The binder covers a mostly helical surface of a putative Se/S carrier protein-like domain-containing protein from Syntrophomonadaceae, where lysines and acidic side chains surround a small hydrophobic patch. It is an antibody Fv, with each chain numbered sequentially. Its residues are marked VH or VL, and unmarked residues are the target's.

Target: MSNLIKAEKYALFTFNTTSHALKAEKVLKALGAEFLIVPTLREISSSCGLSVKLSWENIEKYYNDLLENKVPVEGVFRVEKEGKKNNITKIEMA

Starting design: VH: EVQLVQSGPEVKKPGASIKVSCRASGYTVTTSSITWVRQAPGQGLEWMGWINPRSGSTNSAQKFQGRVTMTTDTSTSTAYMEVRSLRSDDTAVYYCARSPRLKDPDDNKLYWGQGTLVTVSS VL: DIVMTQSPLSLPVTLGQPASISCRSSRGFDEDDGDTELNWFQQRPGQSPRRLIHNVSKRDSGVPDRFSGSGSRTDFTLKISRVEAEDVGVYYCMQEDILRATFGQGTKVEIK

The two are predicted to dock like this:
Amino acid sequence: MSNLIKAEKYALFTFNTTSHALKAEKVLKALGAEFLIVPTLREISSSCGLSVKLSWENIEKYYNDLLENKVPVEGVFRVEKEGKKNNITKIEMA
Amino acid sequence: EVQLVQSGPEVKKPGASIKVSCRASGYTVTTSSITWVRQAPGQGLEWMGWINPRSGSTNSAQKFQGRVTMTTDTSTSTAYMEVRSLRSDDTAVYYCARSPRLKDPDDNKLYWGQGTLVTVSS
Amino acid sequence: DIVMTQSPLSLPVTLGQPASISCRSSRGFDEDDGDTELNWFQQRPGQSPRRLIHNVSKRDSGVPDRFSGSGSRTDFTLKISRVEAEDVGVYYCMQEDILRATFGQGTKVEIK
């Protein structure tokens, strides 16, 4: 497994539907991206319980690739673990 | 108006490489994907690959993987497609095309370059 | 990769009469959400290709309404309700599948 599993700083993409999340998985696999499908954090309000977890530096790259392949992303978040808590920042994508 | 202007025709020997350029104008090149298609003389259209100029991500048809490279230079609004190890059956007109812009729901038109004839002969 | 098979490969038509072109894919791609990425292109003699139809049945901007698309799963059809002289050319279907696409062999439409 990649170091992404144990990452304390990472990004999440959320989706409106499970179908969108599954399509995102297919697109990202085809691109050879490093990502994980994870349960959406409880601290995040989302329509779908599945999220894409990836590194911070890959946010803009893969967000735009998902859009170009007709996969709408509901929200983009940066997450940083500090002890037992998550510091979560919503990112507004242009 | 959106225009895609391609480099001029070229004659190459087998084993050489060719880099076809596709200069975009009338829009911001990073707002849309570029697709490459070729057509051998008297033959049908063949999809080659796709590039997202914003991310640099690409994908290509399996037959071209390993010998086709697609890139962009956003400072000159130009996309490039290179075919290495040319063979005579790579003789074709090569087209670039711009996909519709994602965030414009009224944009449902593909724009095509004029084509670049590449002739591969010994 | 998916194989797209068109029929007929050559289609002589009479001006003002309907024309119909078939396209069959080797694998269904309309299984989950109903958005099928099946496109139709026209290439007039000596010109770059032009997309006519996207997502099975949606006409691109500036395409006359005599062109229509239909179909699902593996079987798709392009129809021209009344053929005009400017409709001469080769017509291609194309399927888009995760980051890849495949054209059919083409159907040459000519006036007899």

All structures and outcomes are computed rather than measured, with changes in binding reflecting how a structure prediction model rates each interface. Each round modifies the working design, the best so far, and is compared with it.

## Round 1: VL 99

Problem: VL Leu99, in CDR-L3, rests against Ala30 and Leu31. What does VL L99F do?

Solution: It is predicted to weaken binding sharply, and no reliable pose emerges. The aromatic ring may be too bulky for this patch.

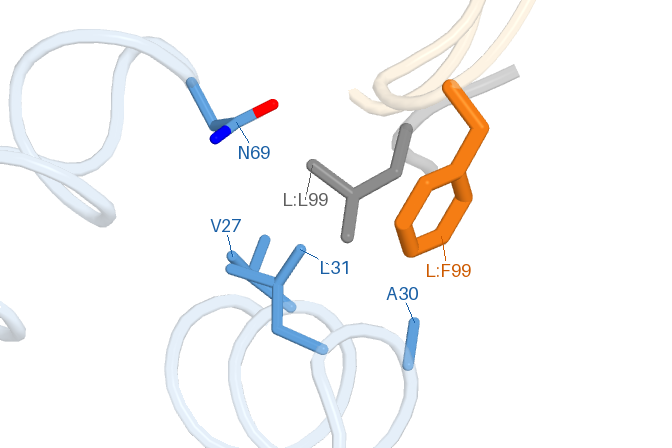
VL L99F near Val27, Ala30, Leu31 and Asn69, with the old side chain gray, the new one orange and target residues blue, as in all close-ups. Throughout, dashed lines are the polar contacts of just the one model drawn; the description keeps to bonds found in a majority of the models.

## Round 2: VH 32 and VL 32

Problem: VH Ser32 grazes Glu68, and VL Asp32 has no steady contact. Do VH S32A and VL D32E matter?

Solution: The variant is about level by the score and is not kept. Both positions stay at the margins of the interface.

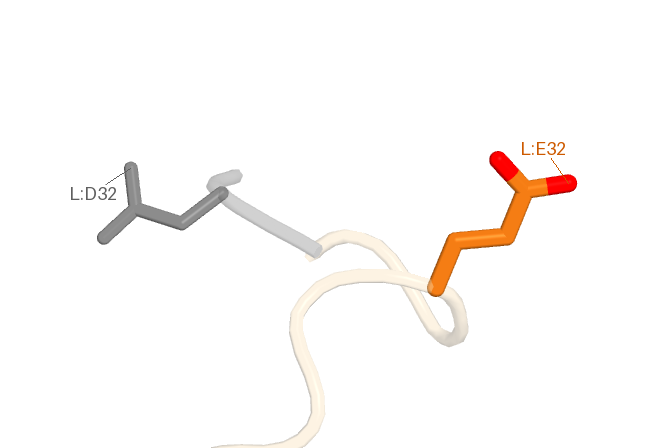
VL D32E, with the old binder overlaid on the new pose and no target residue close enough to draw.

## Round 3: CDR-H3 and CDR-L3

Problem: VH Leu102 lies against Leu67 and Glu68, VL Glu96 has no steady partner, and VL Ile98 meets Lys23, Lys26 and Val27. How do VH L102P, VL E96K and VL I98V fare?

Solution: The trio outperforms in silico by a wide margin and enters the working design. VL Lys96 hydrogen-bonds to Asn69, VH Pro102 keeps the leucine's partners, and VL Val98 retains Lys26 and Val27. The new bond and a stiffer CDR-H3 may both help.

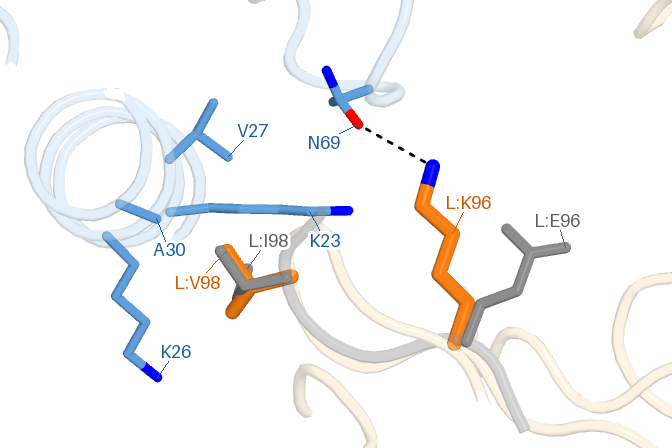
VL I98V and VL E96K near Lys23, Lys26, Val27, Ala30 and Asn69.

## Round 4: VL 96

Problem: VL Lys96 hydrogen-bonds to Asn69. What follows from VL K96I?

Solution: The variant is expected to be a weaker binder. Isoleucine makes no steady contact, suggesting that lysine's long reach and donor group are useful here.

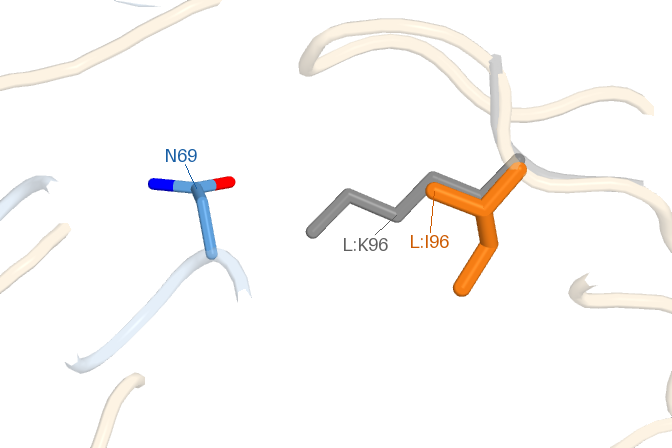
VL K96I near Asn69.

## Round 5: VH 52 and VL 99

Problem: VH Asn52 hydrogen-bonds to Asp65, while VL Leu99 contacts Ala30, Leu31 and now Asn69. What about VH N52Q with VL L99S?

Solution: The pair is far inferior by the score, with no dependable pose. Glutamine may overreach Asp65, or serine may leave the hydrophobic patch uncovered.

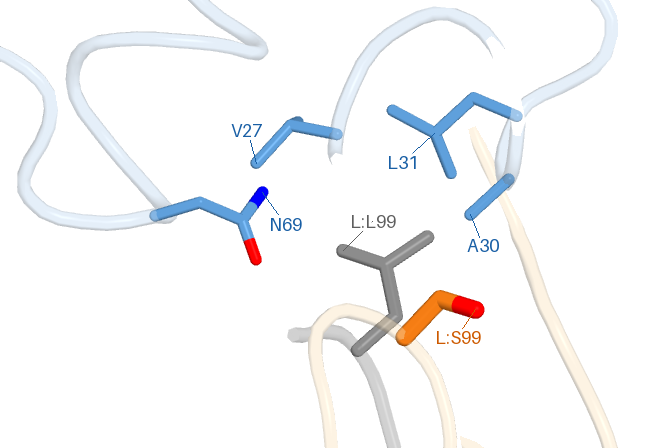
VL L99S near Val27, Ala30, Leu31 and Asn69.

## Round 6: VH 32, VH 55 and VL 35

Problem: VH Ser55 hydrogen-bonds to Asp65 and, through backbone, to Lys61. VH Ser32 brushes Glu68, as VL Asp35 does Lys23. How do VH S32K, VH S55N and VL D35I perform?

Solution: They underperform badly in silico, leaving the pose uncertain. Crowding at VH 55 is plausible, though none of the three is isolated.

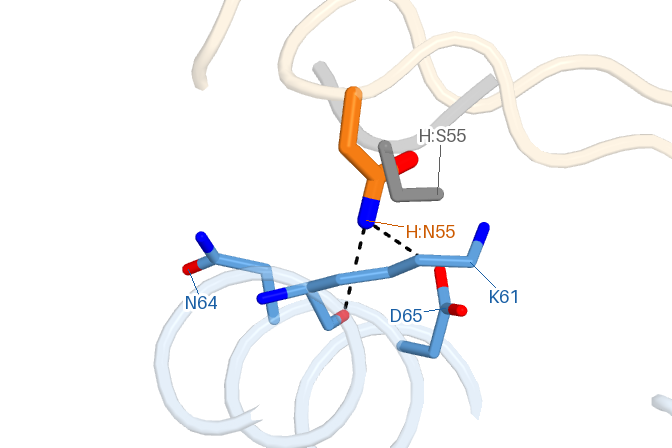
VH S55N near Lys61, Asn64 and Asp65.

## Round 7: VL 31

Problem: VL Glu31, in CDR-L1, has no steady contact. Does VL E31D change anything?

Solution: It is predicted to strengthen binding and is kept. VL Asp31 forms a salt bridge with Lys23, while neighboring VL Asp32 gains contacts with Leu22 and Lys23 and a backbone hydrogen bond to Ser19. The shorter acid apparently lets the loop settle against this lysine-rich helix.

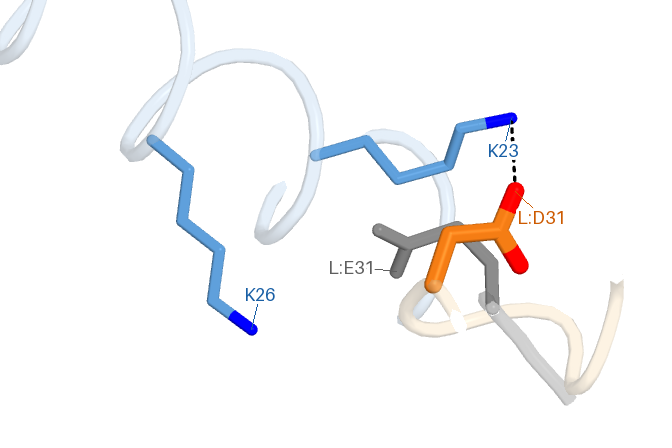
VL E31D near Lys23 and Lys26.

## Round 8: VH 52, VH 55 and VL 32

Problem: VH Asn52 and VH Ser55 both bond to Asp65, and VL Asp32 now also forms a salt bridge with Lys26. What comes of VH N52D, VH S55I and VL D32N?

Solution: A much weaker binder is expected, and no pose is trustworthy. The substitutions put an acid beside Asp65, remove a hydroxyl and neutralize the partner of Lys26, any of which could hurt.

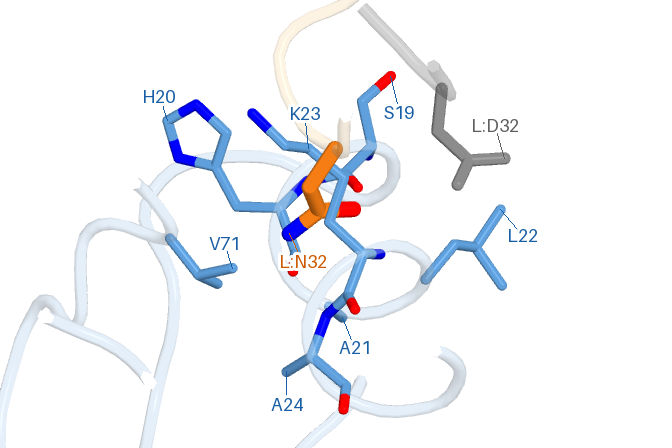
VL D32N overlaid on the earlier design's pose, near target residues Ser19 through Ala24 and Val71.

## Round 9: VH 55 and VL 32

Problem: VH Ser55 sits against Lys61, and VL Asp32 pairs with Lys26. What is the effect of VH S55K plus VL D32V?

Solution: Predicted binding weakens greatly, without a reliable pose. The new lysine may clash with or repel Lys61, and valine cannot form a salt bridge.

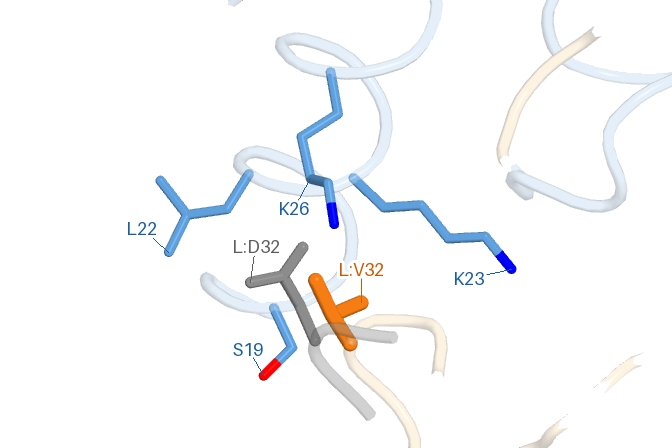
VL D32V near Ser19, Leu22, Lys23 and Lys26.

## Round 10: VH 54 and VL 37

Problem: VH Arg54 forms a salt bridge with Glu60 and a hydrogen bond with Asn64, while VL Glu37 pairs with Lys70. How do VH R54I and VL E37Q compare?

Solution: The variant falls far behind by the score and cannot be placed with confidence. Removing two complementary charges is the likely cause.

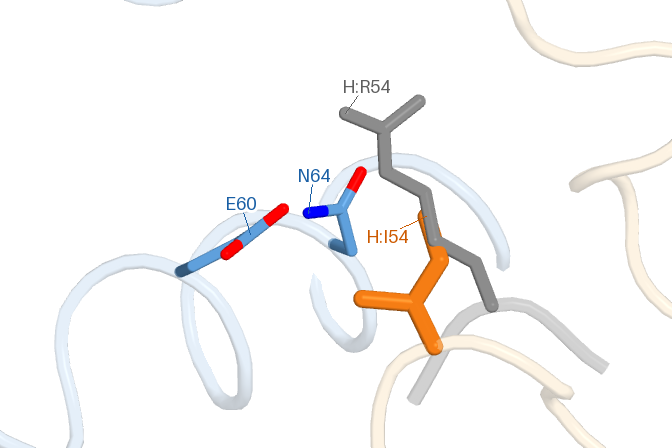
VH R54I near Glu60 and Asn64.

## Round 11: VL 32 and VL 98

Problem: VL Asp32 and VL Val98 both touch Lys26, and the valine also covers Val27. What happens with VL D32W and VL V98E?

Solution: They underperform heavily in silico, with no convincing pose. Tryptophan trades charge for bulk, and glutamate may be a poor neighbor for the nonpolar Val27.

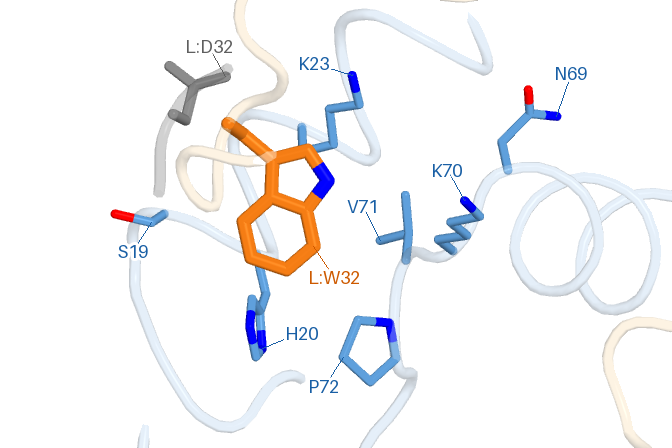
VL D32W near Ser19, His20, Lys23, Asn69, Lys70, Val71 and Pro72.

## Round 12: VH 103 and VL 33

Problem: VH Lys103 lies on Leu67 and hydrogen-bonds to the Ala94 backbone, while VL Asp33 forms a salt bridge with Lys23. What do VH K103R and VL D33L bring?

Solution: The pair is superior by the score and is carried forward. VH Arg103 keeps both contacts and adds a hydrogen bond to Asn64. VL Leu33 gives up the salt bridge but nestles against Ser19, His20 and Lys23. With VL Asp31 already pairing with Lys23, packing may be worth more than another charge, though the credit cannot be divided.

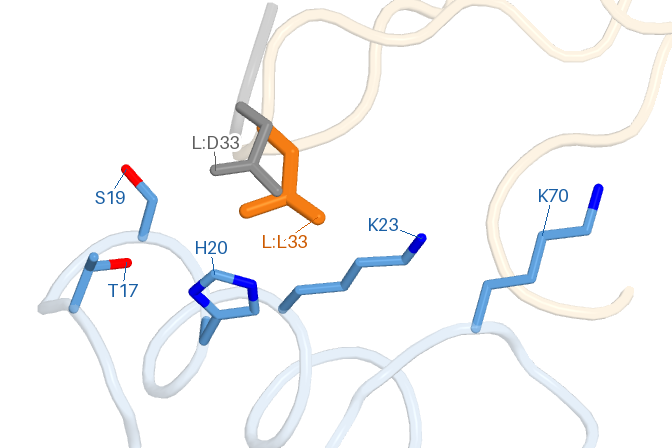
VL D33L near Thr17, Ser19, His20, Lys23 and Lys70.

## Round 13: VH 57

Problem: VH Ser57, in CDR-H2, hydrogen-bonds to Lys61 and Asp65. Where does VH S57I lead?

Solution: It is predicted to weaken binding greatly. The pose shifts, leaving the isoleucine just brushing Ala30 and Leu31. VH Ser55 loses Lys61, and VH Arg54 swaps Glu60 for Asp65 and Glu68. The small hydroxyl seems to hold this loop in register.

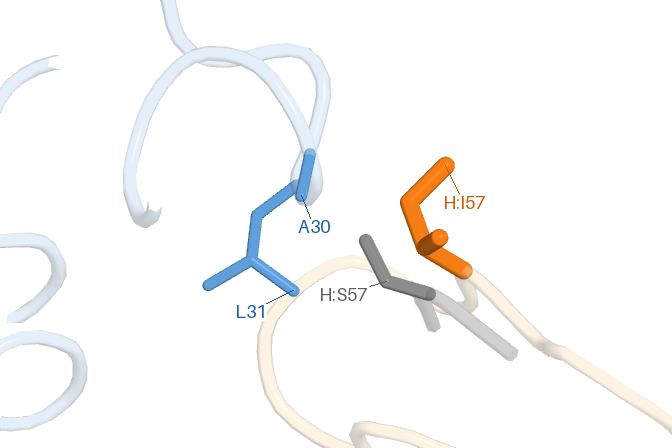
VH S57I near Ala30 and Leu31, with the old binder overlaid on the new pose.

## Round 14: VH 31, VH 57 and VL 99

Problem: VH Thr31 skims Glu68, VH Ser57 links Lys61 and Asp65, and VL Leu99 covers Ala30 and Leu31. How do VH T31I, VH S57R and VL L99N fare?

Solution: The variant is far inferior by the score, and its pose is unresolved. Arginine may not fit the serine's space, and asparagine is probably too polar for the leucine's patch.

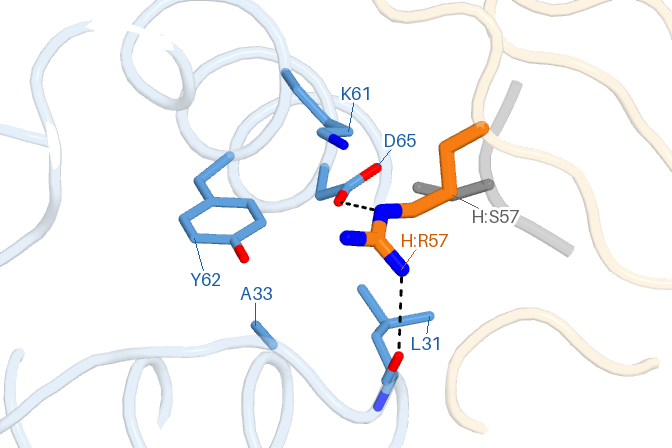
VH S57R near Leu31, Ala33, Lys61, Tyr62 and Asp65.

## Round 15: VH 102, VH 109 and VL 33

Problem: VH Pro102 rests on Leu67 and Glu68, VH Lys109 has no steady contact, and VL Leu33 lies along Ser19, His20 and Lys23. What results from VH P102L, VH K109R and VL L33D?

Solution: This is expected to be a much weaker binder. VH Leu102 trades Leu67 for Lys70, VL Asp33 exchanges packing for the Lys23 salt bridge, and VH Arg109 still has no steady partner. Lost packing from the two reversions is a reasonable explanation.

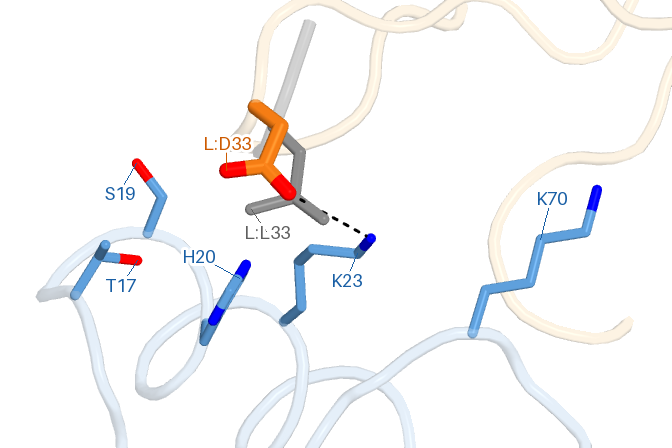
VL L33D near Thr17, Ser19, His20, Lys23 and Lys70.

## Round 16: VH 33 and VH 103

Problem: VH Ser33 hydrogen-bonds to Glu68 through side chain and backbone, and VH Arg103 engages Asn64, Leu67 and Ala94. What do VH S33D and VH R103L do?

Solution: They underperform severely in silico and give no dependable pose. Aspartate may repel Glu68, and leucine cannot supply arginine's hydrogen bonds.

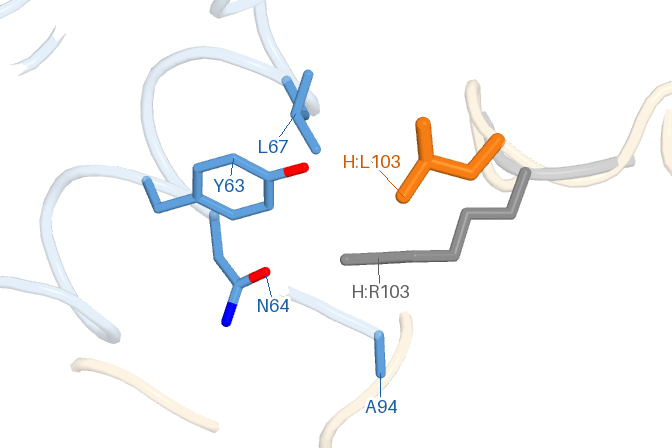
VH R103L near Tyr63, Asn64, Leu67 and Ala94.

## What the target wants

The best design comes from round 12 and carries VH L102P and K103R with VL E31D, D33L, E96K and I98V. It far outperforms the start in silico, with a confidently predicted interface.

Final design: VH: EVQLVQSGPEVKKPGASIKVSCRASGYTVTTSSITWVRQAPGQGLEWMGWINPRSGSTNSAQKFQGRVTMTTDTSTSTAYMEVRSLRSDDTAVYYCARSPRPRDPDDNKLYWGQGTLVTVSS VL: DIVMTQSPLSLPVTLGQPASISCRSSRGFDDDLGDTELNWFQQRPGQSPRRLIHNVSKRDSGVPDRFSGSGSRTDFTLKISRVEAEDVGVYYCMQKDVLRATFGQGTKVEIK

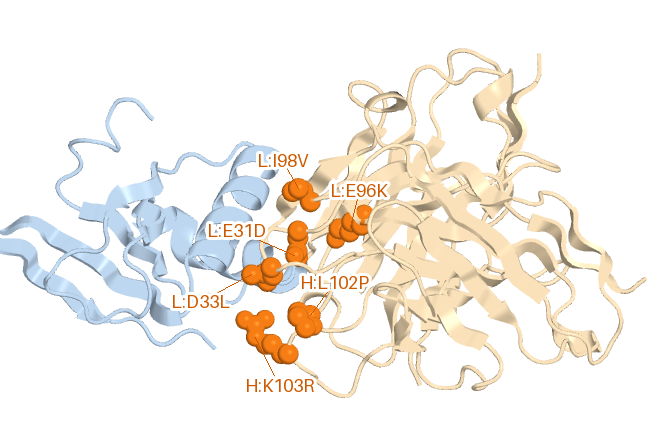
The final complex, with the target pale blue, the binder pale orange and side chains that differ from the start as orange spheres.

Along the helix bearing Lys61, Asp65 and Glu68, the predictions favor compact polar side chains: VH Ser33, Asn52, Ser55 and Ser57. Longer basic residues reach other partners, VH Arg54 to Glu60, VH Arg103 to Asn64 and Ala94, and VL Lys96 to Asn69. Acids at VL 31, 32 and 37 match Lys23, Lys26 and Lys70, respectively.

They also favor modest nonpolar side chains: VL Leu33 by His20, VL Val98 on Val27, VL Leu99 on Ala30 and Leu31, and VH Pro102 on Leu67.

Single substitutions argue against phenylalanine at VL 99 and isoleucine at VH 57 or VL 96, and for aspartate over glutamate at VL 31. More tentatively, combined substitutions suggest avoiding acids beside Asp65 or Glu68, polar residues on the hydrophobic patch, and loss of the charges that pair with Lys26, Glu60 and Lys70.